# Shaping a minibinder to a STAS domain

A tryptophan sits on one helix of the binding site in this STAS domain protein from Planctomycetota. Around it lie leucine, isoleucine and alanine side chains, an aspartate, and a neighbouring loop whose backbone is available for hydrogen bonding. The design addressed to this surface was an 87-residue minibinder. All structures here were computed rather than measured, so every effect on binding should be read as a prediction.

Target sequence: MVTTTTQGAVAVLAVDAPLNAESSDALRSAVEALPRIGRPQLVIDLSGVPLIDSAGCEALLDVRDSVCDIGGACCLAGVAPLCRDILWAAGLDEGFDVFQGTKEAVASYAR

Starting binder sequence: SEVKSIILDLYETEDGDYIFRITLLDEDGEVLGEYEWLFKNISFRKVERLGKRIAEALYEYIISSGISLEEAEELLEEAIAILARRR

Predicted structure:
Amino acid sequence: MVTTTTQGAVAVLAVDAPLNAESSDALRSAVEALPRIGRPQLVIDLSGVPLIDSAGCEALLDVRDSVCDIGGACCLAGVAPLCRDILWAAGLDEGFDVFQGTKEAVASYAR
Amino acid sequence: SEVKSIILDLYETEDGDYIFRITLLDEDGEVLGEYEWLFKNISFRKVERLGKRIAEALYEYIISSGISLEEAEELLEEAIAILARRR
């Protein structure tokens, strides 16, 4: 399940399921449904994600790349210890800014 | 549908990486879920530990079956032992 909320200009996409092939499709669809206003500022809230597999890792990279390609930015929030270790083992640990929670992640976009 | 079987697979790639796969099956052998990880730059000992944590997470959050947490850990350890013997 992917839930979209907005905090100011920042879109927060919360995933509340294991991040696998099915939920990854939902995540990609949620990103595509975001309003095309300016350059996107995105937070992927992983606090409800107990497990990420390779399809999930690919989706995170795809979303980041698609957002960055149009001048936006993307970061992660609330990554549990297991998911952090999975991301590290998969070679993704340096590919994202990671915040403790959505509040900190949203605040990072304030200059 | 209810999970009746769990298949754990662990493969070493030519590049020295590991592919870990978990397949969940119902009583008819139909796939209820399939999860795969590519582990890079990770020692065999760390693969074992991470795999156990993943199996525990699946048990706690995804799987309600006749297979206990202890049985899931034994299946993972058996798969890892097979890989170690084949080198």

The binder's third strand ran past target Asn20, Leu51, Ile52, Asp53 and Ser54, and the following loop reached target Trp88 and Ala89. Its first helix covered target Pro50, Leu51, Leu82 and Ile86 and formed a salt bridge with target Asp85.

Each mutant was built on the template, meaning the best design so far, and compared with it. Residues belong to the binder unless assigned to the target.

## Glu34Ser, Glu36Ile, Lys40Met and Arg53His

This mutant underperformed the starting template in silico. Ile36 kept its backbone pairing with target Ser54 but lost a further hydrogen bond to it, and Met40 no longer bonded to the backbone of target Ala89. On the helix, His53, shorter than arginine and usually uncharged, lost the salt bridge to target Asp85 and only grazed target Leu82. Tyr35 gained target Leu51 while Tyr61 left target Pro50. The combined losses probably outweighed that gain.

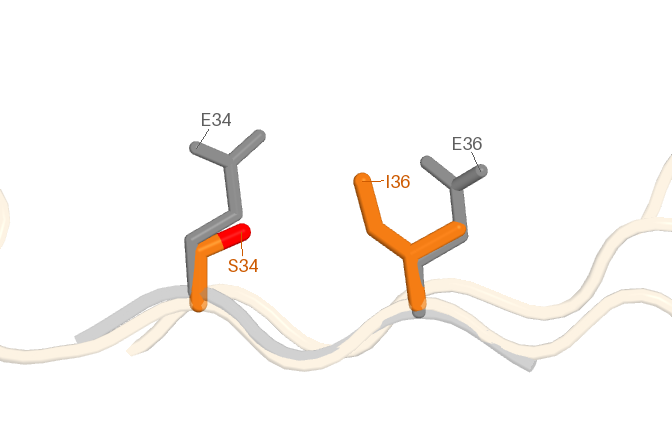
Glu36Ile and Glu34Ser, with no target residue near enough to draw; close-ups show old side chains in gray, new ones in orange and target residues in blue. Here and below, any dashes link polar atoms that lie close in one sampled model; the text goes by what most predictions agree on, which may be fewer bonds.

## Tyr35Glu, Lys40Phe, Lys46Arg and Ile54Ser

In silico, these mutations fell far below the template, and no reliable binding pose emerged. Ile54 had packed between target Leu51 and Ile86, a nonpolar surface that a small, polar serine would cover poorly. Glu35 also replaced the ring that had rested on target Asn20. Either change could have contributed.

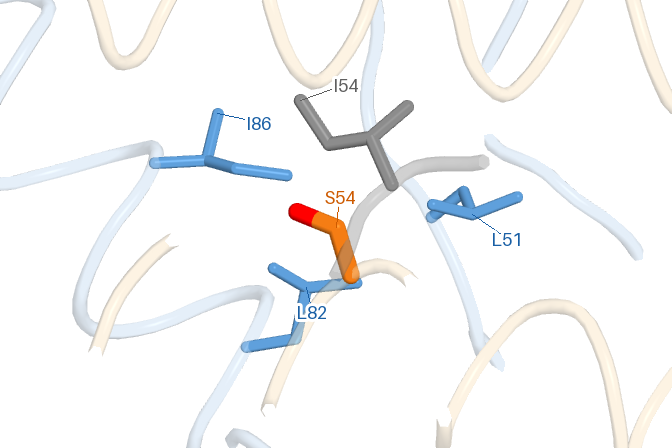
Ile54Ser beside target Leu51, Leu82 and Ile86.

## Phe39Tyr, Asn41His, Arg53Met and Tyr61Phe

The mutant underperformed severely in silico, and its placement on the target was uncertain. Phe39 had lain against target Ala89, where tyrosine's added hydroxyl may have lacked room or a partner. Met53 could not form the salt bridge to target Asp85, although the cost of that loss could not be separated from the other changes.

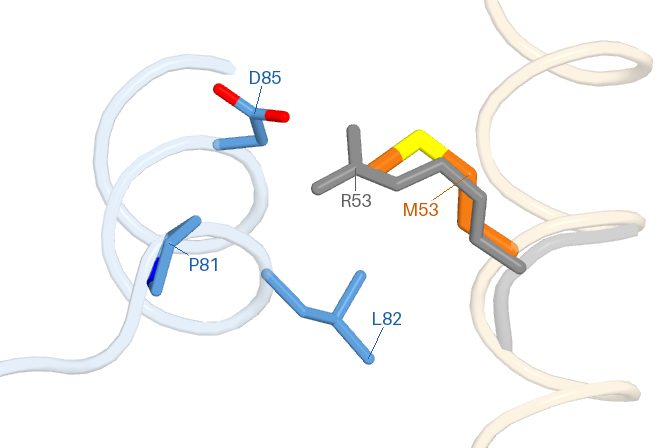
Arg53Met near target Pro81, Leu82 and Asp85.

## Phe39Ile, Ile42Leu, Ala57Ile and Ile62Leu

Although every replacement was hydrophobic, the mutant heavily underperformed in silico. No dependable complex was obtained. Phe39 had packed on target Ala89 and Ile42 on target Trp88, while Ala57 had sat just within reach of target Pro50, Leu51 and Leu82. Shape probably mattered, since isoleucine lacks phenylalanine's flat face and needs much more room than alanine.

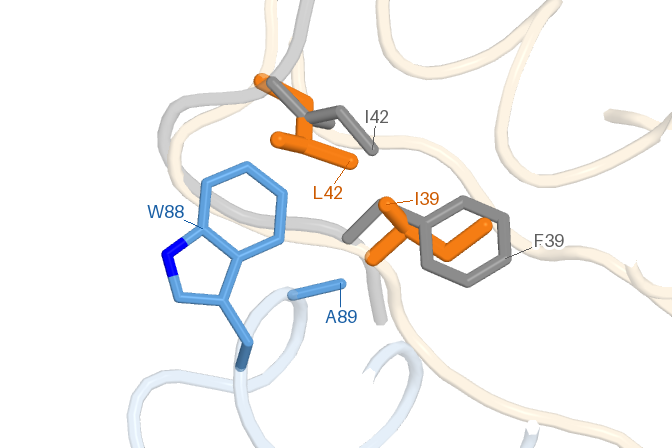
Ile42Leu and Phe39Ile with target Trp88 and Ala89.

## Trp37His, Asn41Asp, Arg53Tyr and Tyr61Gln

The template outperformed this mutant by a wide margin in silico. Trp37 had covered target Leu51, Ile52 and Asp53 and donated a hydrogen bond to the backbone of target Ile52. Histidine can also donate, but from a different position. The residues touching target Pro50 and Asp85 changed too, and without a credible pose the cause stayed unresolved.

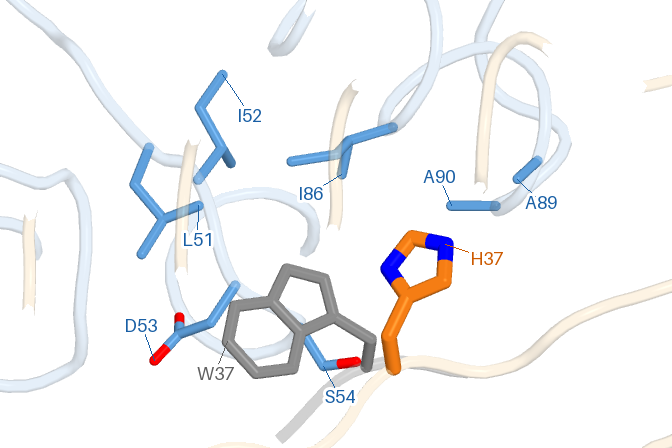
Trp37His among target Leu51, Ile52, Asp53, Ser54 and Ile86.

## Phe39Tyr, Ile54Phe and Leu58Ile

This combination also underperformed sharply in silico, yielding no trustworthy pose. Ile54 and Leu58 had both packed on target Leu51. A rigid ring at 54 and branching close to the backbone at 58 may have spoiled that fit, although Tyr39 offered another explanation. The starting design remained the template.

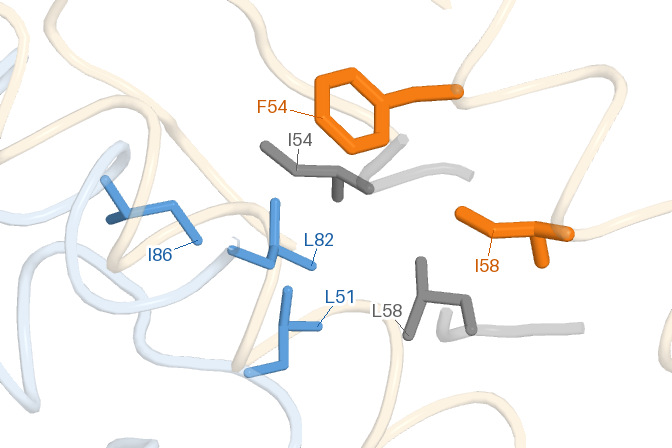
Ile54Phe and Leu58Ile facing target Leu51, Leu82 and Ile86.

## Trp37Asn, Glu60Gln and Ser65Gln

Together, these mutations greatly outperformed the template in silico. Asn37 gave up tryptophan's packing on target Leu51 and Ile52, yet kept the hydrogen bond to the target Ile52 backbone and the contact with target Asp53. Tyr35 now reached target Leu51, and Phe39 reached target Ile86.

A compact amide may have satisfied the backbone while letting its neighbours settle closer. Neither glutamine contacted the target consistently, but indirect effects could not be excluded. All three mutations passed into the new template.

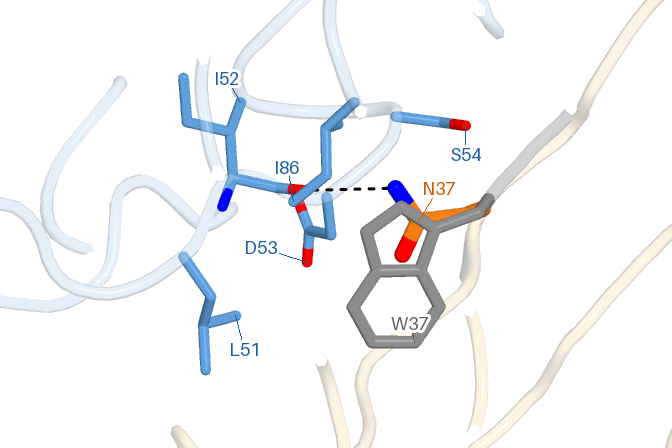
Trp37Asn alongside target Leu51, Ile52, Asp53, Ser54 and Ile86.

## Leu38His, Phe39Ile, Ala57Met and Leu58Met

Against the new template, this mutant underperformed drastically in silico and could not be placed reliably. Leu38 had bonded to target Ser54 through its backbone, which histidine could in principle also do. Likelier problems were the removal of the Phe39 ring from target Ile86 and Ala89, and the longer side chains near target Leu51.

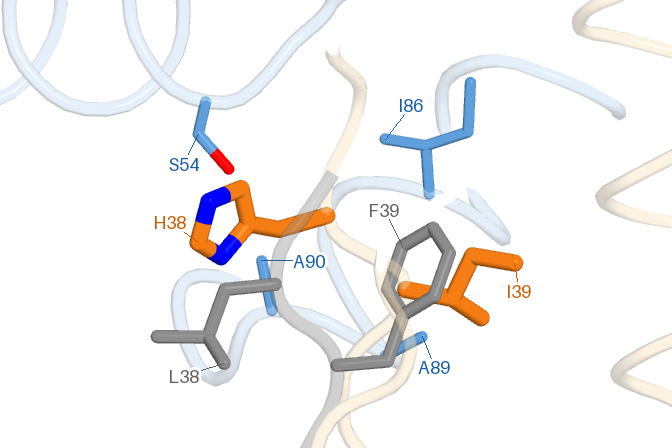
Phe39Ile and Leu38His near target Ser54, Ile86, Ala89 and Ala90.

## Asn37His, Lys40Tyr and Ala57Trp

The result in silico was far below the template, with no convincing pose. His37 replaced the amide that had bonded to the backbone of target Ile52. Trp57 put the largest side chain where a methyl group had already brushed target Pro50, Leu51 and Leu82, making crowding a plausible contributor.

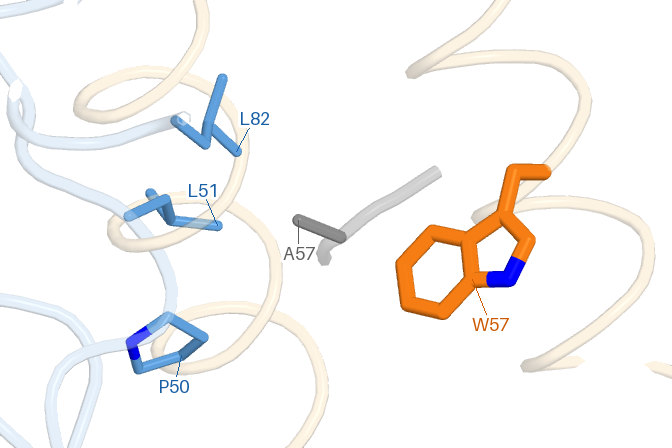
Ala57Trp with target Pro50, Leu51 and Leu82.

## Glu36Arg, Phe39Ser and Lys40Gln

This mutant underperformed by a large margin in silico, leaving its binding mode undefined. Glu36 and Lys40 had held target Ser54 and Ala89 through backbone atoms, which the replacements also possessed. Ser39, however, removed the ring covering target Ile86 and Ala89, the most evident chemical loss.

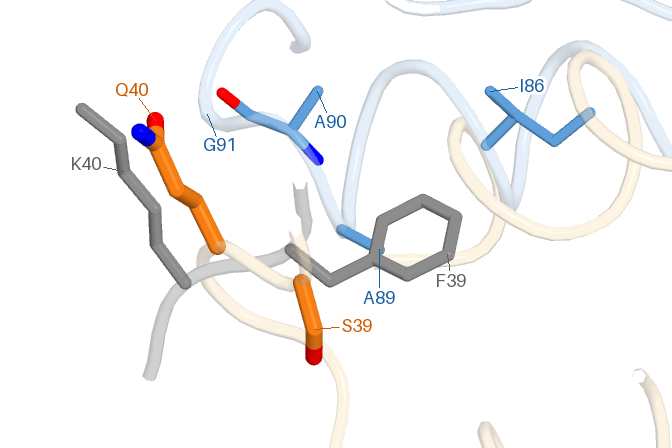
Phe39Ser and Lys40Gln beside target Ile86, Ala89, Ala90 and Gly91.

## Gly33Asp, Glu36Val, Val47Ala and Tyr61Trp

These mutations clearly outperformed the template in silico. Trp61 lay on target Ala17, Pro18 and Pro50, as Tyr61 had in the template, and its broader ring may have covered the prolines better. Val36 preserved the backbone hydrogen bonds to target Ser54. Valine favors strands, and it also removed a negative charge near target Asp53.

Tyr35 gained contact with target Asp53, while Phe39 lost target Ile86. Asp33 and Ala47 made no consistent target contact. No single mutation could be credited, and all four were carried forward.

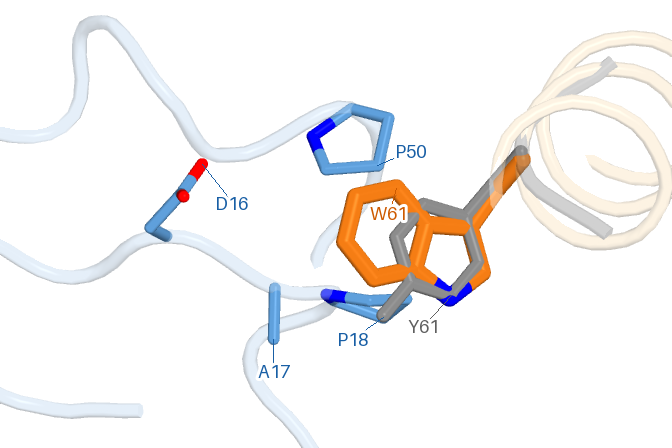
Tyr61Trp against target Asp16, Ala17, Pro18 and Pro50.

## Phe44Leu, Ile54Met and Leu69Glu

The mutant roughly matched the template in silico. Met54 kept target Ile86 and exchanged target Leu51 for Leu82, suggesting that a flexible nonpolar chain could cover the patch in another way. Positions 44 and 69 had no lasting target contact before or after. The template was retained.

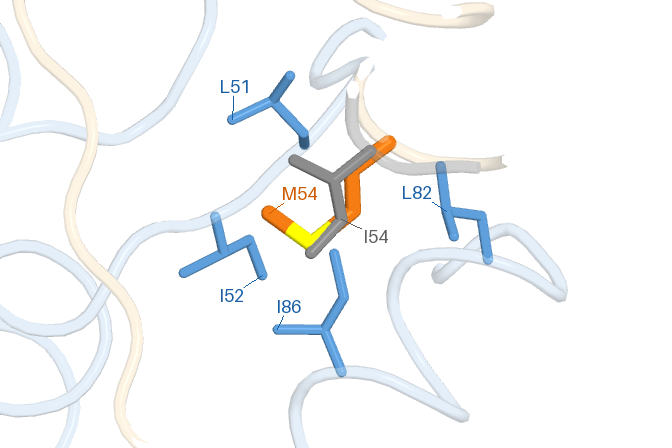
Ile54Met among target Leu51, Ile52, Leu82 and Ile86.

## Asn37Gln, Phe39Leu, Lys40Ser and Ile54Val

In silico, this mutant underperformed the template substantially. Gln37, one methylene longer than asparagine, bonded to target Ser54 instead of the target Ile52 backbone. Leu39 only skimmed target Ala89, and Val54 traded target Ile86 for Leu82. Ser40 kept the backbone bond to target Ala89. The new hydrogen bonds apparently did not compensate for the displaced anchor and thinner packing.

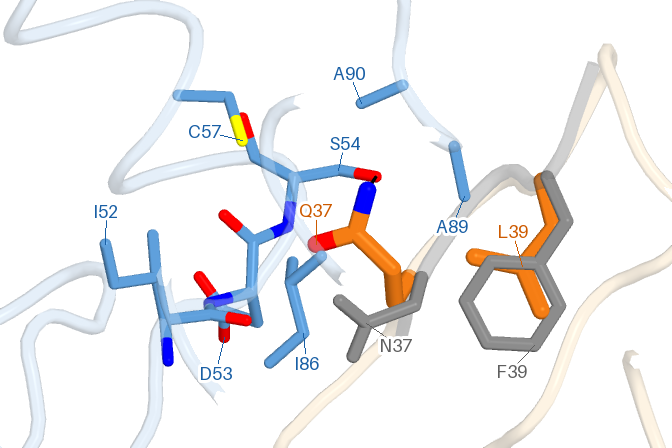
Asn37Gln and Phe39Leu with target Ile52, Asp53, Ser54, Ile86 and Ala89.

## Val36Ala, Lys40Arg, Leu50Phe and Ala57Pro

The template plainly outperformed this mutant in silico. The binder shifted, with Phe50 adding target Ala89 to its contacts on target Asp85 and Ile86, and Pro57 packing on target Pro81 and Leu82. Despite these and other gains, Arg40 lost the backbone bond to target Ala89, Ile42 left target Trp88, and Ala36 bonded less fully to target Ser54. Proline cannot donate a backbone hydrogen bond and may have distorted the helix.

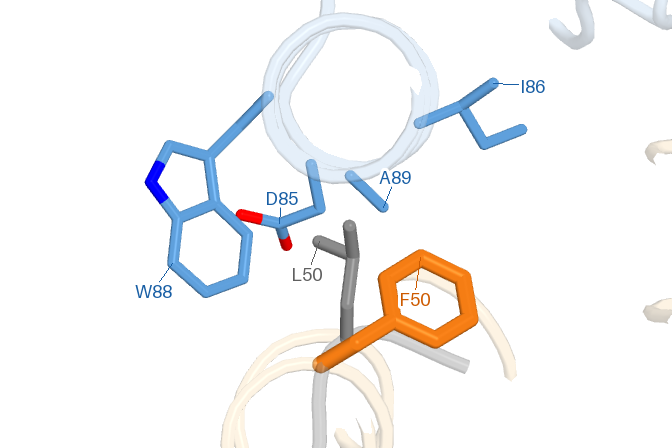
Leu50Phe near target Asp85, Ile86, Trp88 and Ala89.

## Tyr35Leu, Lys40Phe, Leu50Ile and Arg53Met

This mutant ran about level with the template in silico. Leu35 kept only target Asp53, Ile50 made merely glancing contacts, and Met53 stayed on target Leu82 without the salt bridge. Phe40 retained the backbone bond to target Ala89 and added packing on target Ala90, while Lys46 settled on target Trp88 and Ala57 on target Leu51. Gains may have balanced losses, so the salt bridge was dispensable in this setting. The template stayed unchanged.

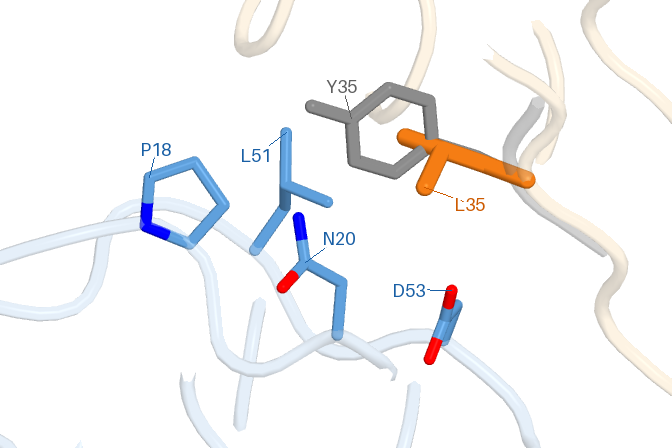
Tyr35Leu beside target Pro18, Asn20, Leu51 and Asp53.

## Val36Lys, Arg53Ile, Leu58Tyr and Trp61Ile

The mutant underperformed steeply in silico, and no pose was dependable. Ile61 removed the broad ring from target Ala17, Pro18 and Pro50, while Tyr58 introduced a bulkier group where leucine had fitted against target Leu51. This reshaping of the helix face may have been responsible, although the changes at 36 and 53 could have contributed.

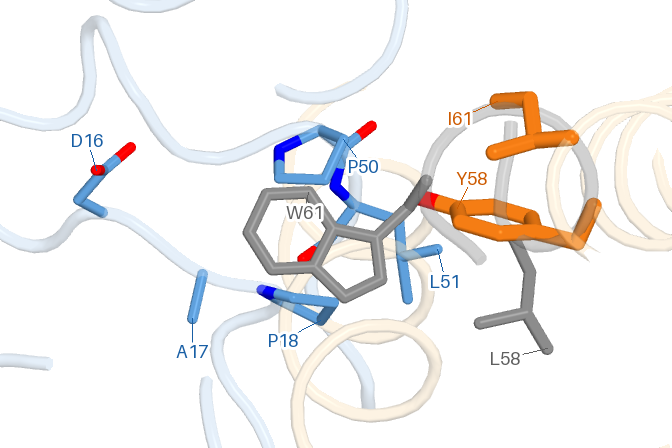
Trp61Ile and Leu58Tyr with target Ala17, Pro18, Pro50 and Leu51.

## Glu34Tyr, Tyr35Glu and Trp61Met

In silico, the template far outperformed this mutant, which adopted a different pose. Neither Tyr34 nor Glu35 held the target, whereas Tyr35 had packed on target Asn20, Leu51 and Asp53. A carboxylate would be poorly suited to a surface combining leucine and aspartate. Met61 kept the target prolines but exchanged target Ala17 for Leu51.

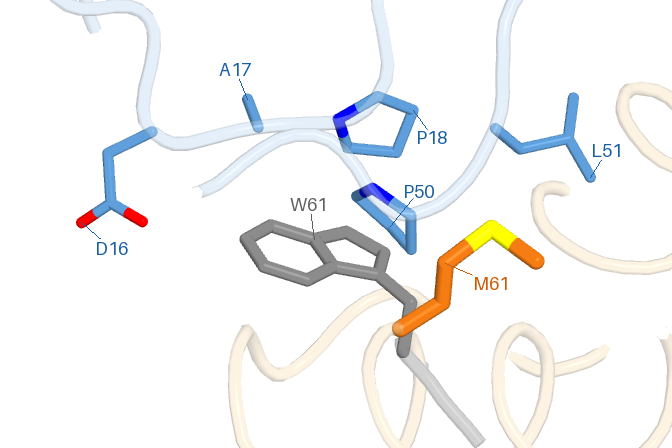
Trp61Met near target Ala17, Pro18, Pro50 and Leu51.

## The final design

The best design carried Gly33Asp, Glu36Val, Trp37Asn, Val47Ala, Glu60Gln, Tyr61Trp and Ser65Gln. It far outperformed the starting binder in silico, and its interface was predicted with confidence.

Final binder sequence: SEVKSIILDLYETEDGDYIFRITLLDEDGEVLDEYVNLFKNISFRKAERLGKRIAEALYQWIISQGISLEEAEELLEEAIAILARRR

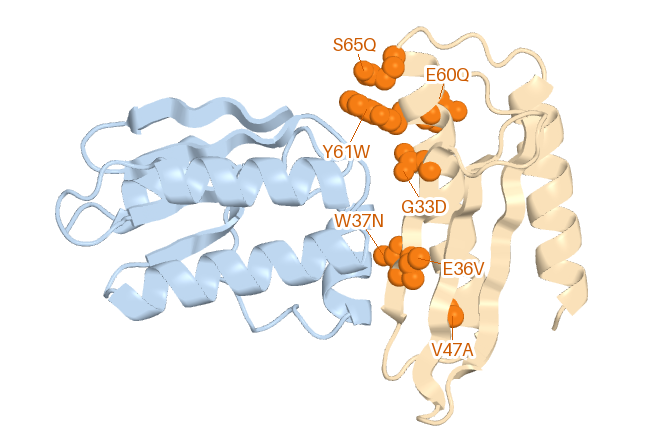
The final complex, with the target in pale blue, the binder in pale orange and side chains differing from the start as orange spheres.

## What this target wants from a binder

The predictions favored a strand and loop anchored by backbone hydrogen bonds, from positions 36 and 38 to target Ser54 and from position 40 to target Ala89. Position 37 did best with a short amide reaching the target Ile52 backbone. Position 35 suited tyrosine over target Asn20, Leu51 and Asp53, with leucine tolerated in one combination. Phe39 covered target Ala89, and Ile42 met target Trp88.

On the helix, the models favored medium-sized nonpolar residues at 50, 54 and 58 over target Ile86 and Leu51, alanine at 57, and tryptophan at 61 over the target prolines. Arg53 packed on target Leu82 and paired with target Asp85, though methionine could substitute alongside other changes.

The predictions argued against replacing Phe39, Ala57 or Leu58, and against glutamate at 35, histidine or glutamine at 37, and small or aromatic residues at 54. Because mutations always came in groups, these preferences remain inferences.